# Side chains at the interface of a minibinder and a DUF4399 protein

We began with a 66-residue minibinder that laid two helices across a surface of loops on its target, a DUF4399 domain-containing protein.

Target sequence: MKKALIALALPLSFIACGSGNDTDAVENSMEEVESASVTIVTPMNGAQISGTQINVNLSSTVPIVPAGDLTEGTGHHHLYLNAELTPADQPVPTIPGSIVHMGDASATFTFEDVEPGDYTMIAVVADGVHVPLQPWVVDTVTFTVVSGN

Starting binder: SEFERDVRDLMALYGRAFMYAARRLAANGGSSPERRREMLEASVRVLGQDFAEKLMEIIEKARRQQ

This is the structural model for those sequences.
């Protein structure tokens, strides 16, 4: 009877604190799979960059593999420069100079011929067919490019 | 030849990617037929561009080696 199952759950309140499962090492082991995250290491938020290039350096807790690799729990980097996120259920598009795929599994990319101005960059981790991972694995920075040399 | 092997490997890679994209859409119970077509067309466009870029790299490599 389902009542017996409920009663089983309820001894929790009785010894309660024992089920402080809560401290259960198993839960800690499962939590070793940290929440997926990506970080735009450079440019830093609020940075001023001189010159005509934006050198991007990324880090990720998601294992990074080349485009086309469909291994569960993996992905590769995508960058949006002064562009808004596209729908979560569609692949990240490519727009030269604005939306790029880092499909060789690189963690670095350089935008060339960048004009001075204010920029917003979004980094997105997406799967082997370029569909953004869910829940979103994204980071956003704003920075300024100024004329250099 | 190295060129033919590189092209064959690229075709195999993207064949698997297209198959995966199609399977994912086939399993998506929450979308309408119209939405699934839109998503498929977007996937084909992006994967096709990806394939073309990689293929151009192979072509340019072969030309440099002559």
């Amino acid at each position: 009877m389902k009542k017996a199952l409920i009663a089983l759950a309820l001894p929790l309140s009785f010894i309660a604190c024992g089920s402080g499962n809560d401290t259960d090492a198993v839960e800690n082991s499962m939590e070793e799979v940290e929440s997926a995250s990506v970080t735009i290491v450079t440019p830093m938020n609020g940075a001023q960059i001189s010159g005509t290039q934006i050198n991007v350096n990324l880090s990720s807790t998601v294992p990074i593999v080349p485009a086309g690799d469909l291994t569960e729990g993996t992905g590769h980097h995508h960058l949006y420069l002064n562009a808004e996120l596209t729908p979560a259920d569609q692949p990240v598009p490519t727009i030269p100079g604005s939306i790029v795929h880092m499909g060789d599994a690189s963690a670095t990319f350089t935008f060339e011929d960048v004009e001075p101005g204010d920029y917003t960059m979004i980094a997105v981790v997406a799967d082997g067919v370029h569909v953004p991972l869910q829940p979103w694995v994204v980071d956003t920075v704003t920075f300024t490019v100024v004329s250099g040399n | 030849s190295e060129f033919e092997r590189d092209v064959r490997d690229l075709m195999a890679l993207y064949g698997r990617a297209f198959m995966y994209a199609a399977r994912r859409l086939a399993a998506n119970g929450g979308s309408s037929p119209e939405r699934r077509r839109e998503m498929l067309e977007a996937s084909v466009r992006v994967l096709g561009q990806d394939f073309a870029e990689k293929l151009m790299e192979i072509i340019e490599k072969a030309r440099r080696q002559q």

Nothing here was measured; every structure and outcome was a computed prediction. Helix 1 rested against the target's Gly68, Leu70, Asp127, Val129 and Val131, while helix 2 met its Asp89, Pro91, Thr94, Val129 and His130. Each trial swapped binder residues in the baseline, the best design up to that point.

## 1. Positions 20, 24, 35 and 47

The first swaps were Tyr20 to Gln, Arg24 to Tyr, Arg35 to Lys and Leu47 to Ile. The arginines had formed salt bridges with target Asp127 and Asp89, while Tyr20 and Leu47 shared target Val129. Incorporating all four was predicted to reduce affinity sharply. The binder could not be placed reliably, and no single swap could be blamed.

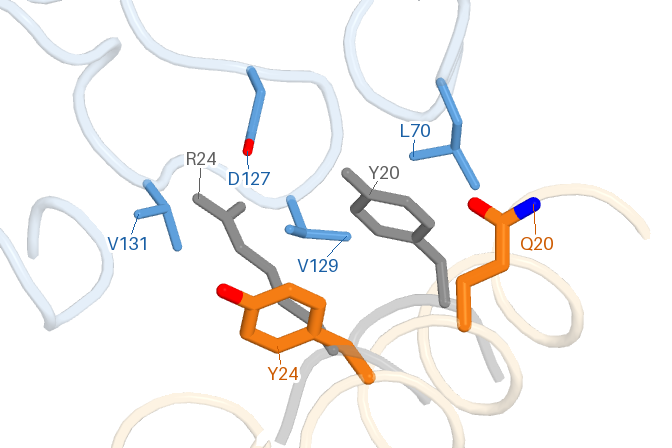
Tyr20 to Gln and Arg24 to Tyr, overlaid on the baseline pose, with old side chains gray, new ones orange, and target Leu70, Asp127, Val129 and Val131 blue. These views use one predicted model apiece and draw its polar contacts as dashes; the description keeps to bonds found in a majority of the models.

## 2. Position 50

Asp50 to Ser replaced a hydrogen-bond partner of target His130. In the prediction, this variant performed worse than the baseline. Its pose was uncertain, but serine may have lacked the reach or charge to hold the histidine.

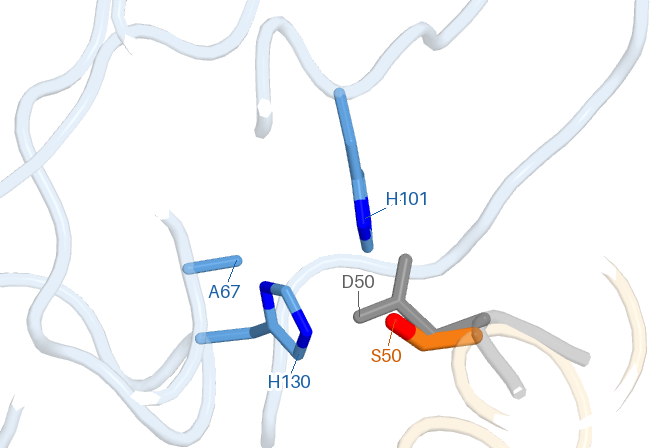
Asp50 to Ser, with target His101 and His130.

## 3. Positions 20, 38, 42 and 50

Next came Tyr20 to Met, Glu38 to Leu, Ala42 to Val and Asp50 to Pro. On the target, Tyr20 had touched Leu70 and Val129, Glu38 had grazed Gln90, Ala42 had met Pro91, and Asp50 had bonded to His130. With these swaps made, the binder was expected to bind far worse. No dependable pose emerged. Proline might have disturbed helix 2, though it was never tested alone.

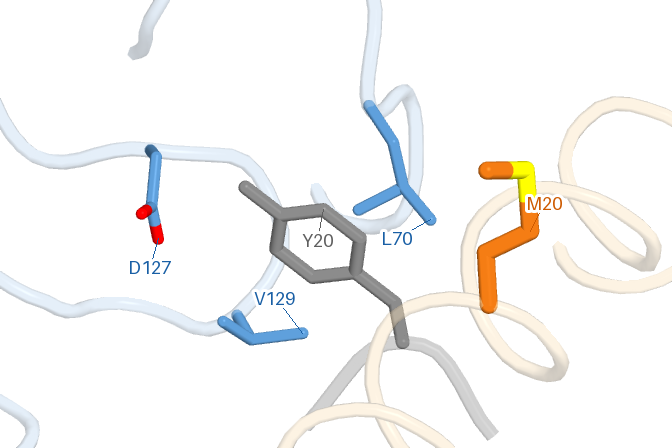
Tyr20 to Met, overlaid on the baseline pose, with target Leu70 and Val129.

## 4. Positions 16, 35, 46 and 47

This trial combined Arg16 to Tyr, Arg35 to Val, Val46 to Gly and Leu47 to Val. Arg16 had brushed target Leu70, Arg35 had paired with target Asp89, and the other two had covered target Pro91, Val129 and His130. Modelled binding was much weaker than the baseline's. Placement was unclear; lost charge and reduced nonpolar bulk were both plausible causes.

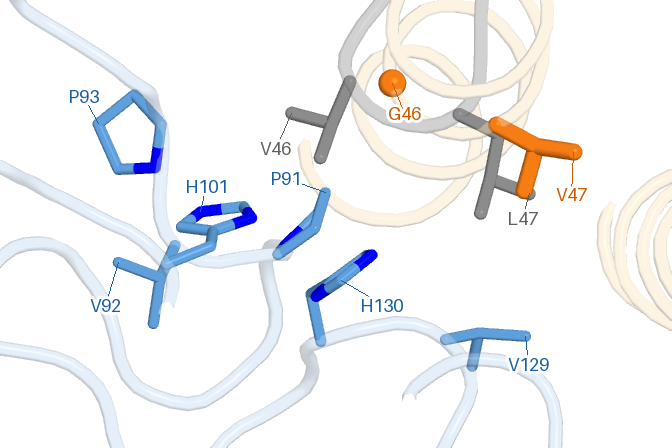
Val46 to Gly and Leu47 to Val, overlaid on the baseline pose, with target Pro91, Val129 and His130.

## 5. Position 13

Leu13 to Ser changed a side chain lying against target Gly68. Its predicted binding was judged about equivalent, and the baseline stayed. Serine made no lasting target contact, suggesting that this design could spare the one with Gly68.

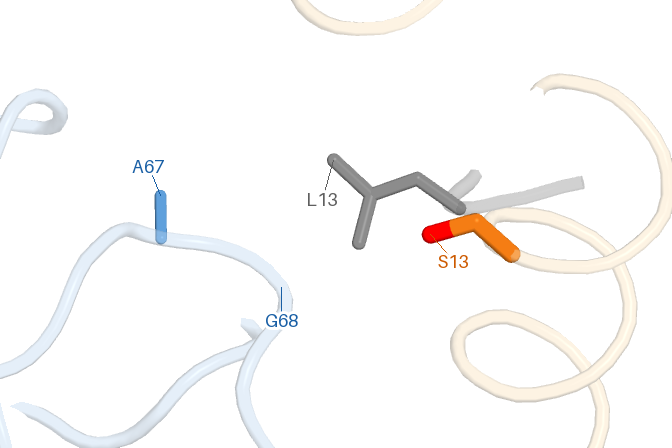
Leu13 to Ser, with target Ala67 and Gly68.

## 6. Position 24

Arg24 to Gln replaced the residue that paired with target Asp127 and leaned on target Val131. Incorporating it was predicted to lower affinity. The pose became doubtful, perhaps because neutral glutamine could not form the salt bridge.

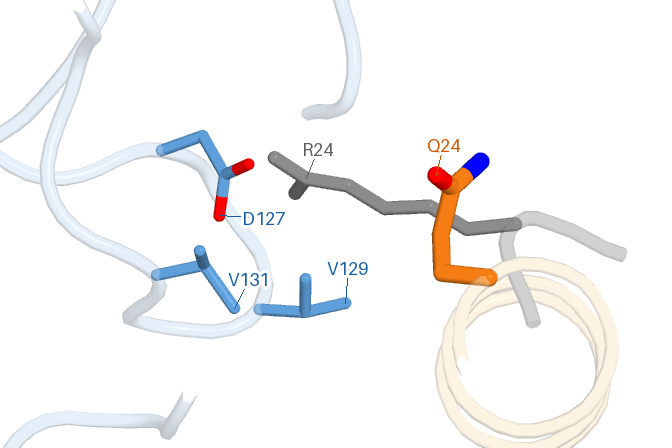
Arg24 to Gln, with target Asp127 and Val131.

## 7. Position 42

Ala42 to Glu put a charge where a methyl group had met target Pro91. The modelled variant performed about on par with the baseline and was not kept. Glutamate still touched the proline, probably through its nonpolar stem.

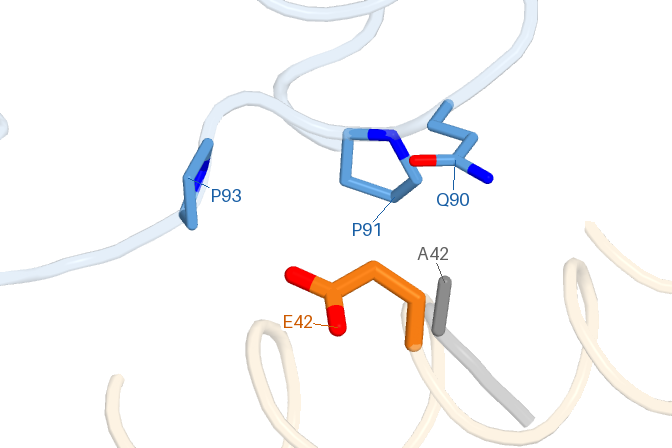
Ala42 to Glu, with target Gln90 and Pro91.

## 8. Position 39

Met39 to Asn altered a helix 2 residue resting against target Asp89. With this swap, the binder was expected to bind far better, and it became the baseline. Asparagine stayed against Asp89 and hydrogen-bonded to both it and target Gln90. An amide apparently suited this polar loop better than a greasy methionine.

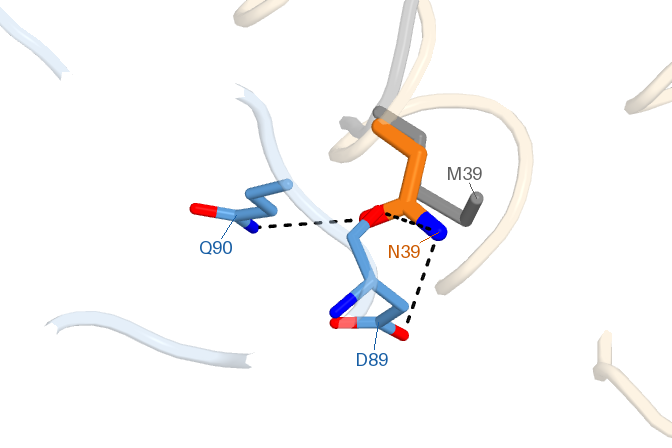
Met39 to Asn, with target Asp89 and Gln90.

## 9. Positions 35, 39, 42 and 46

Arg35 to Asn, Asn39 to Arg, Ala42 to Tyr and Val46 to Leu changed the helix 2 face that followed target Asp89, Gln90, Pro91 and His130. This variant was computed to bind much less strongly than the baseline. It found no convincing pose, possibly because polar pairing and close packing were disturbed together.

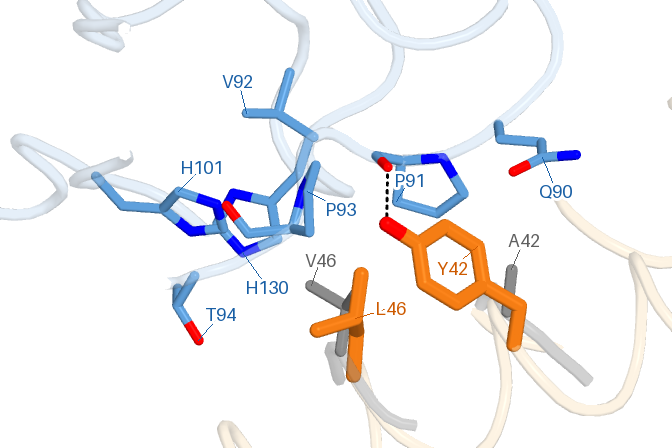
Val46 to Leu and Ala42 to Tyr, with target Gln90, Pro91 and His130.

## 10. Positions 24, 35, 42 and 47

Here we had Arg24 to Lys, Arg35 to Leu, Ala42 to Ser and Leu47 to His. Their target partners in this baseline were Val131, Asp89, the Gln90 and Pro91 pair, and Val129, respectively. Predicted binding was judged far worse. The pose was unresolved, but losing the Asp89 salt bridge or putting a polar ring beside Val129 could have contributed.

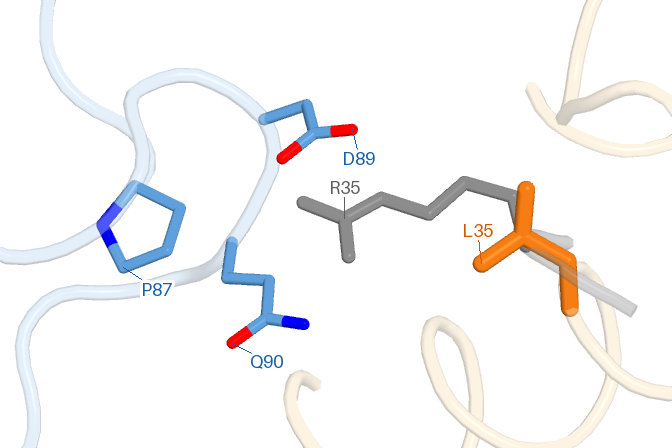
Arg35 to Leu, overlaid on the baseline pose, with target Pro87, Asp89 and Gln90.

## 11. Position 17

Ala17 to Leu enlarged a helix 1 residue that only just reached target Leu70 and Val129. Incorporating it was predicted to boost affinity greatly, and it was carried forward. Leucine settled against both residues and target Gly68, probably filling a nonpolar gap that alanine had left open.

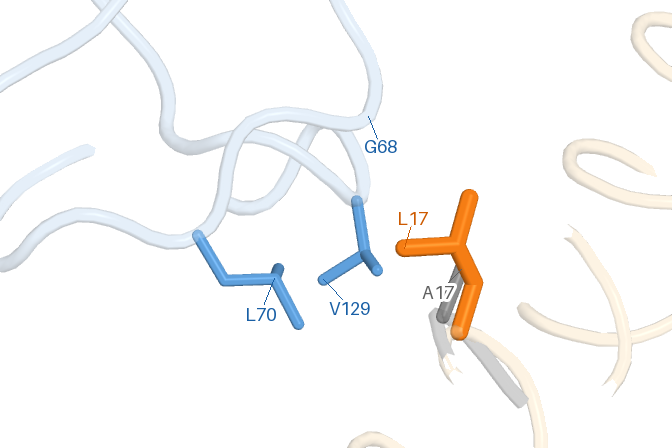
Ala17 to Leu, with target Gly68, Leu70 and Val129.

## 12. Position 42

Ala42 to Tyr now came alone, at a site touching target Gln90 and Pro91. In the model, it performed worse than the baseline. Tyrosine kept both contacts, and binder Asn39 even gained a hydrogen bond to the backbone of target Asp89, so the contacts did not explain the decline.

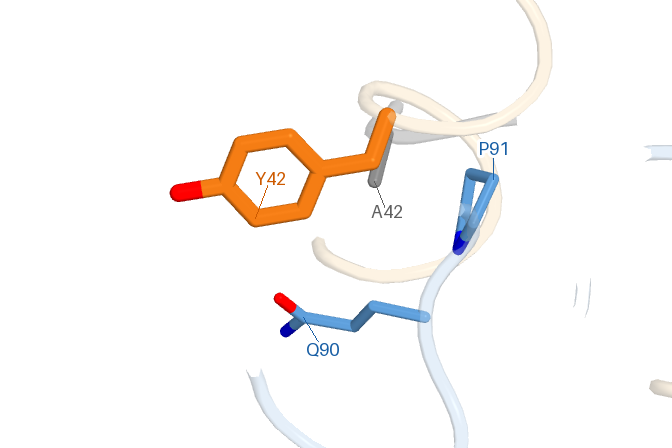
Ala42 to Tyr, with target Gln90 and Pro91.

## 13. Positions 1, 21, 38 and 43

Ser1 to Asn, Ala21 to Val, Glu38 to Gln and Ser43 to Gln arrived together. The first two sites had no consistent target partner; the others skimmed target Gln90 and Pro91, respectively. With these swaps, the binder was expected to bind better, and all four entered the baseline.

Val21 now touched target Val129. Gln43 lay against target Pro91 and Val129 and hydrogen-bonded to the latter's backbone, while Asn1 and Gln38 added no contacts. Binder Asn39 gained a bond to the backbone of target Asp89, and Ala42 lost touch with target Gln90. Positions 21 and 43 were plausible contributors, but this trial could not separate them.

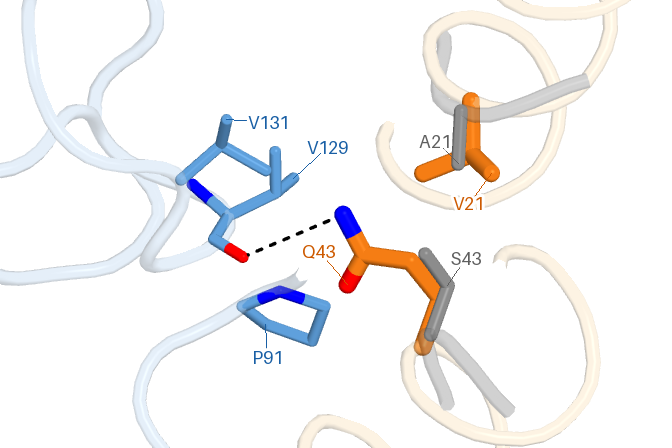
Ser43 to Gln and Ala21 to Val, with target Pro91, Val129 and Val131.

## 14. Position 43

Gln43 to Asn shortened the side chain spanning target Pro91 and Val129 by one carbon. Computed binding was weaker than the baseline's. Asparagine kept Pro91 but lost both the packing and the hydrogen bond at Val129, although binder Ala42 regained target Gln90. The amide apparently needed glutamine's reach.

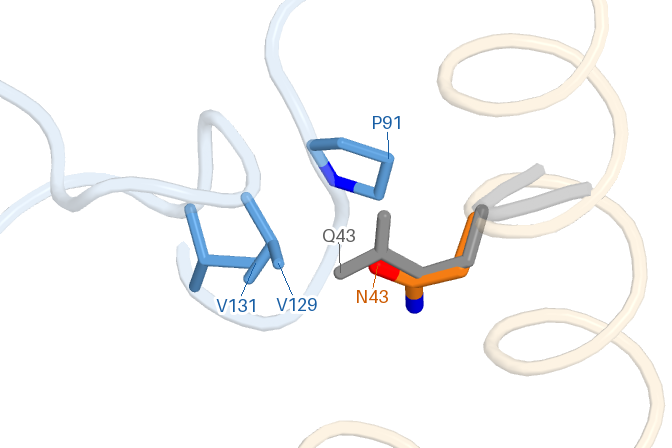
Gln43 to Asn, with target Pro91 and Val129.

## 15. Position 13

Leu13 to Ser returned, with the leucine now only grazing target Gly68. Its predicted binding was judged far worse than the baseline's. Serine again had no stable target partner, so contacts left the contrast with trial 5 unexplained. Perhaps Leu13 had come to support Leu17, one helical turn away.

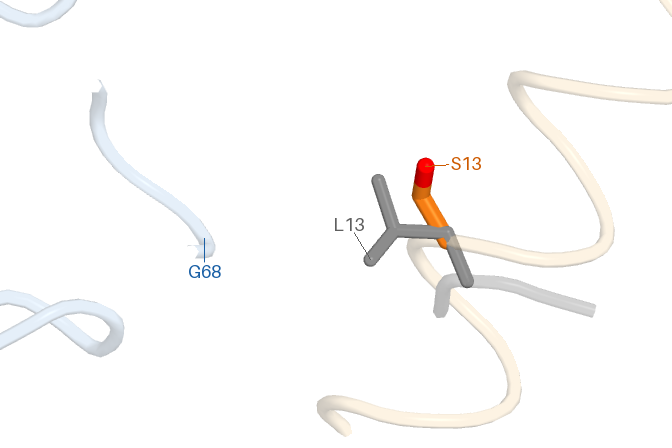
Leu13 to Ser, with target Gly68.

## 16. Position 46

Val46 to Leu lengthened a residue seated against target Pro91 and His130. Incorporating it was predicted to reduce affinity. Leucine kept Pro91 but traded His130 for target Pro93, while binder Asn39 lost its packing against target Asp89 and its bond to Gln90. The extra bulk may have nudged helix 2 aside.

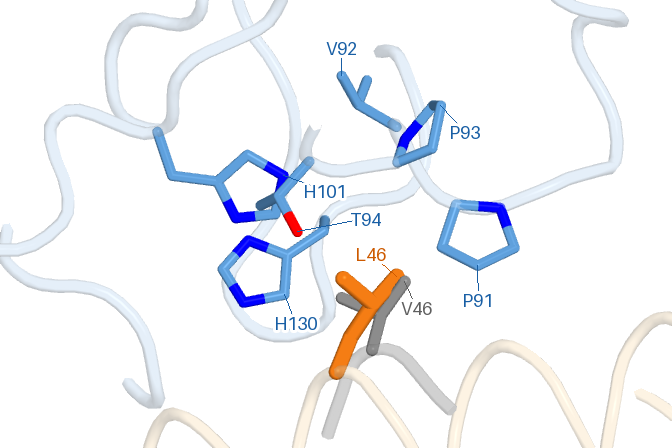
Val46 to Leu, with target Pro91, Pro93 and His130.

## The resulting design and the target's preferences

The best design came from trial 13 and was predicted to bind far better than the start. It carried Ser1 to Asn, Ala17 to Leu, Ala21 to Val, Glu38 to Gln, Met39 to Asn and Ser43 to Gln.

Final binder: NEFERDVRDLMALYGRLFMYVARRLAANGGSSPERRRQNLEAQVRVLGQDFAEKLMEIIEKARRQQ

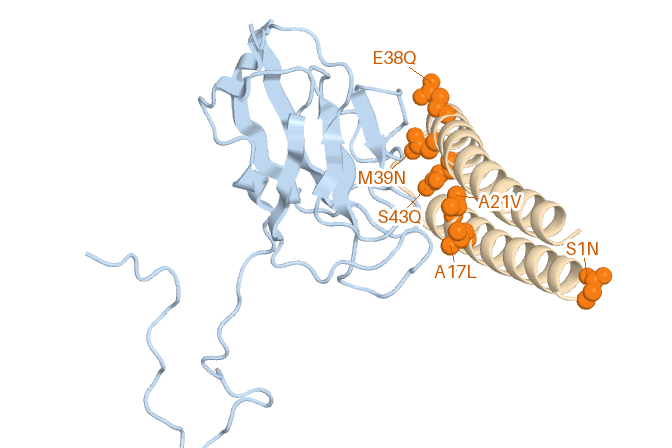
The final complex, with the target pale blue, the binder pale orange and side chains that differ from the start as orange spheres.

So what did this target want? The predictions favored nonpolar cover over its Leu70 and Val129 patch, supplied by binder Leu17 alongside Tyr20, Val21 and Leu47. Around that, they favored matched polar partners: Asn39 for target Asp89 and Gln90, Gln43 for the backbone of target Val129, Arg24 for target Asp127, and Asp50 for target His130. Binder Arg35 and Gln49 also engaged target Asp89 and Thr94, though neither was tested alone.

Beside target Pro91, the predictions preferred valine to leucine at binder position 46, and alanine to tyrosine at 42, where glutamate was tolerated in the starting design. They disfavored removing the charge at 24 or 50, shortening Gln43, replacing several established contacts at once, and giving up Leu13 in the final design.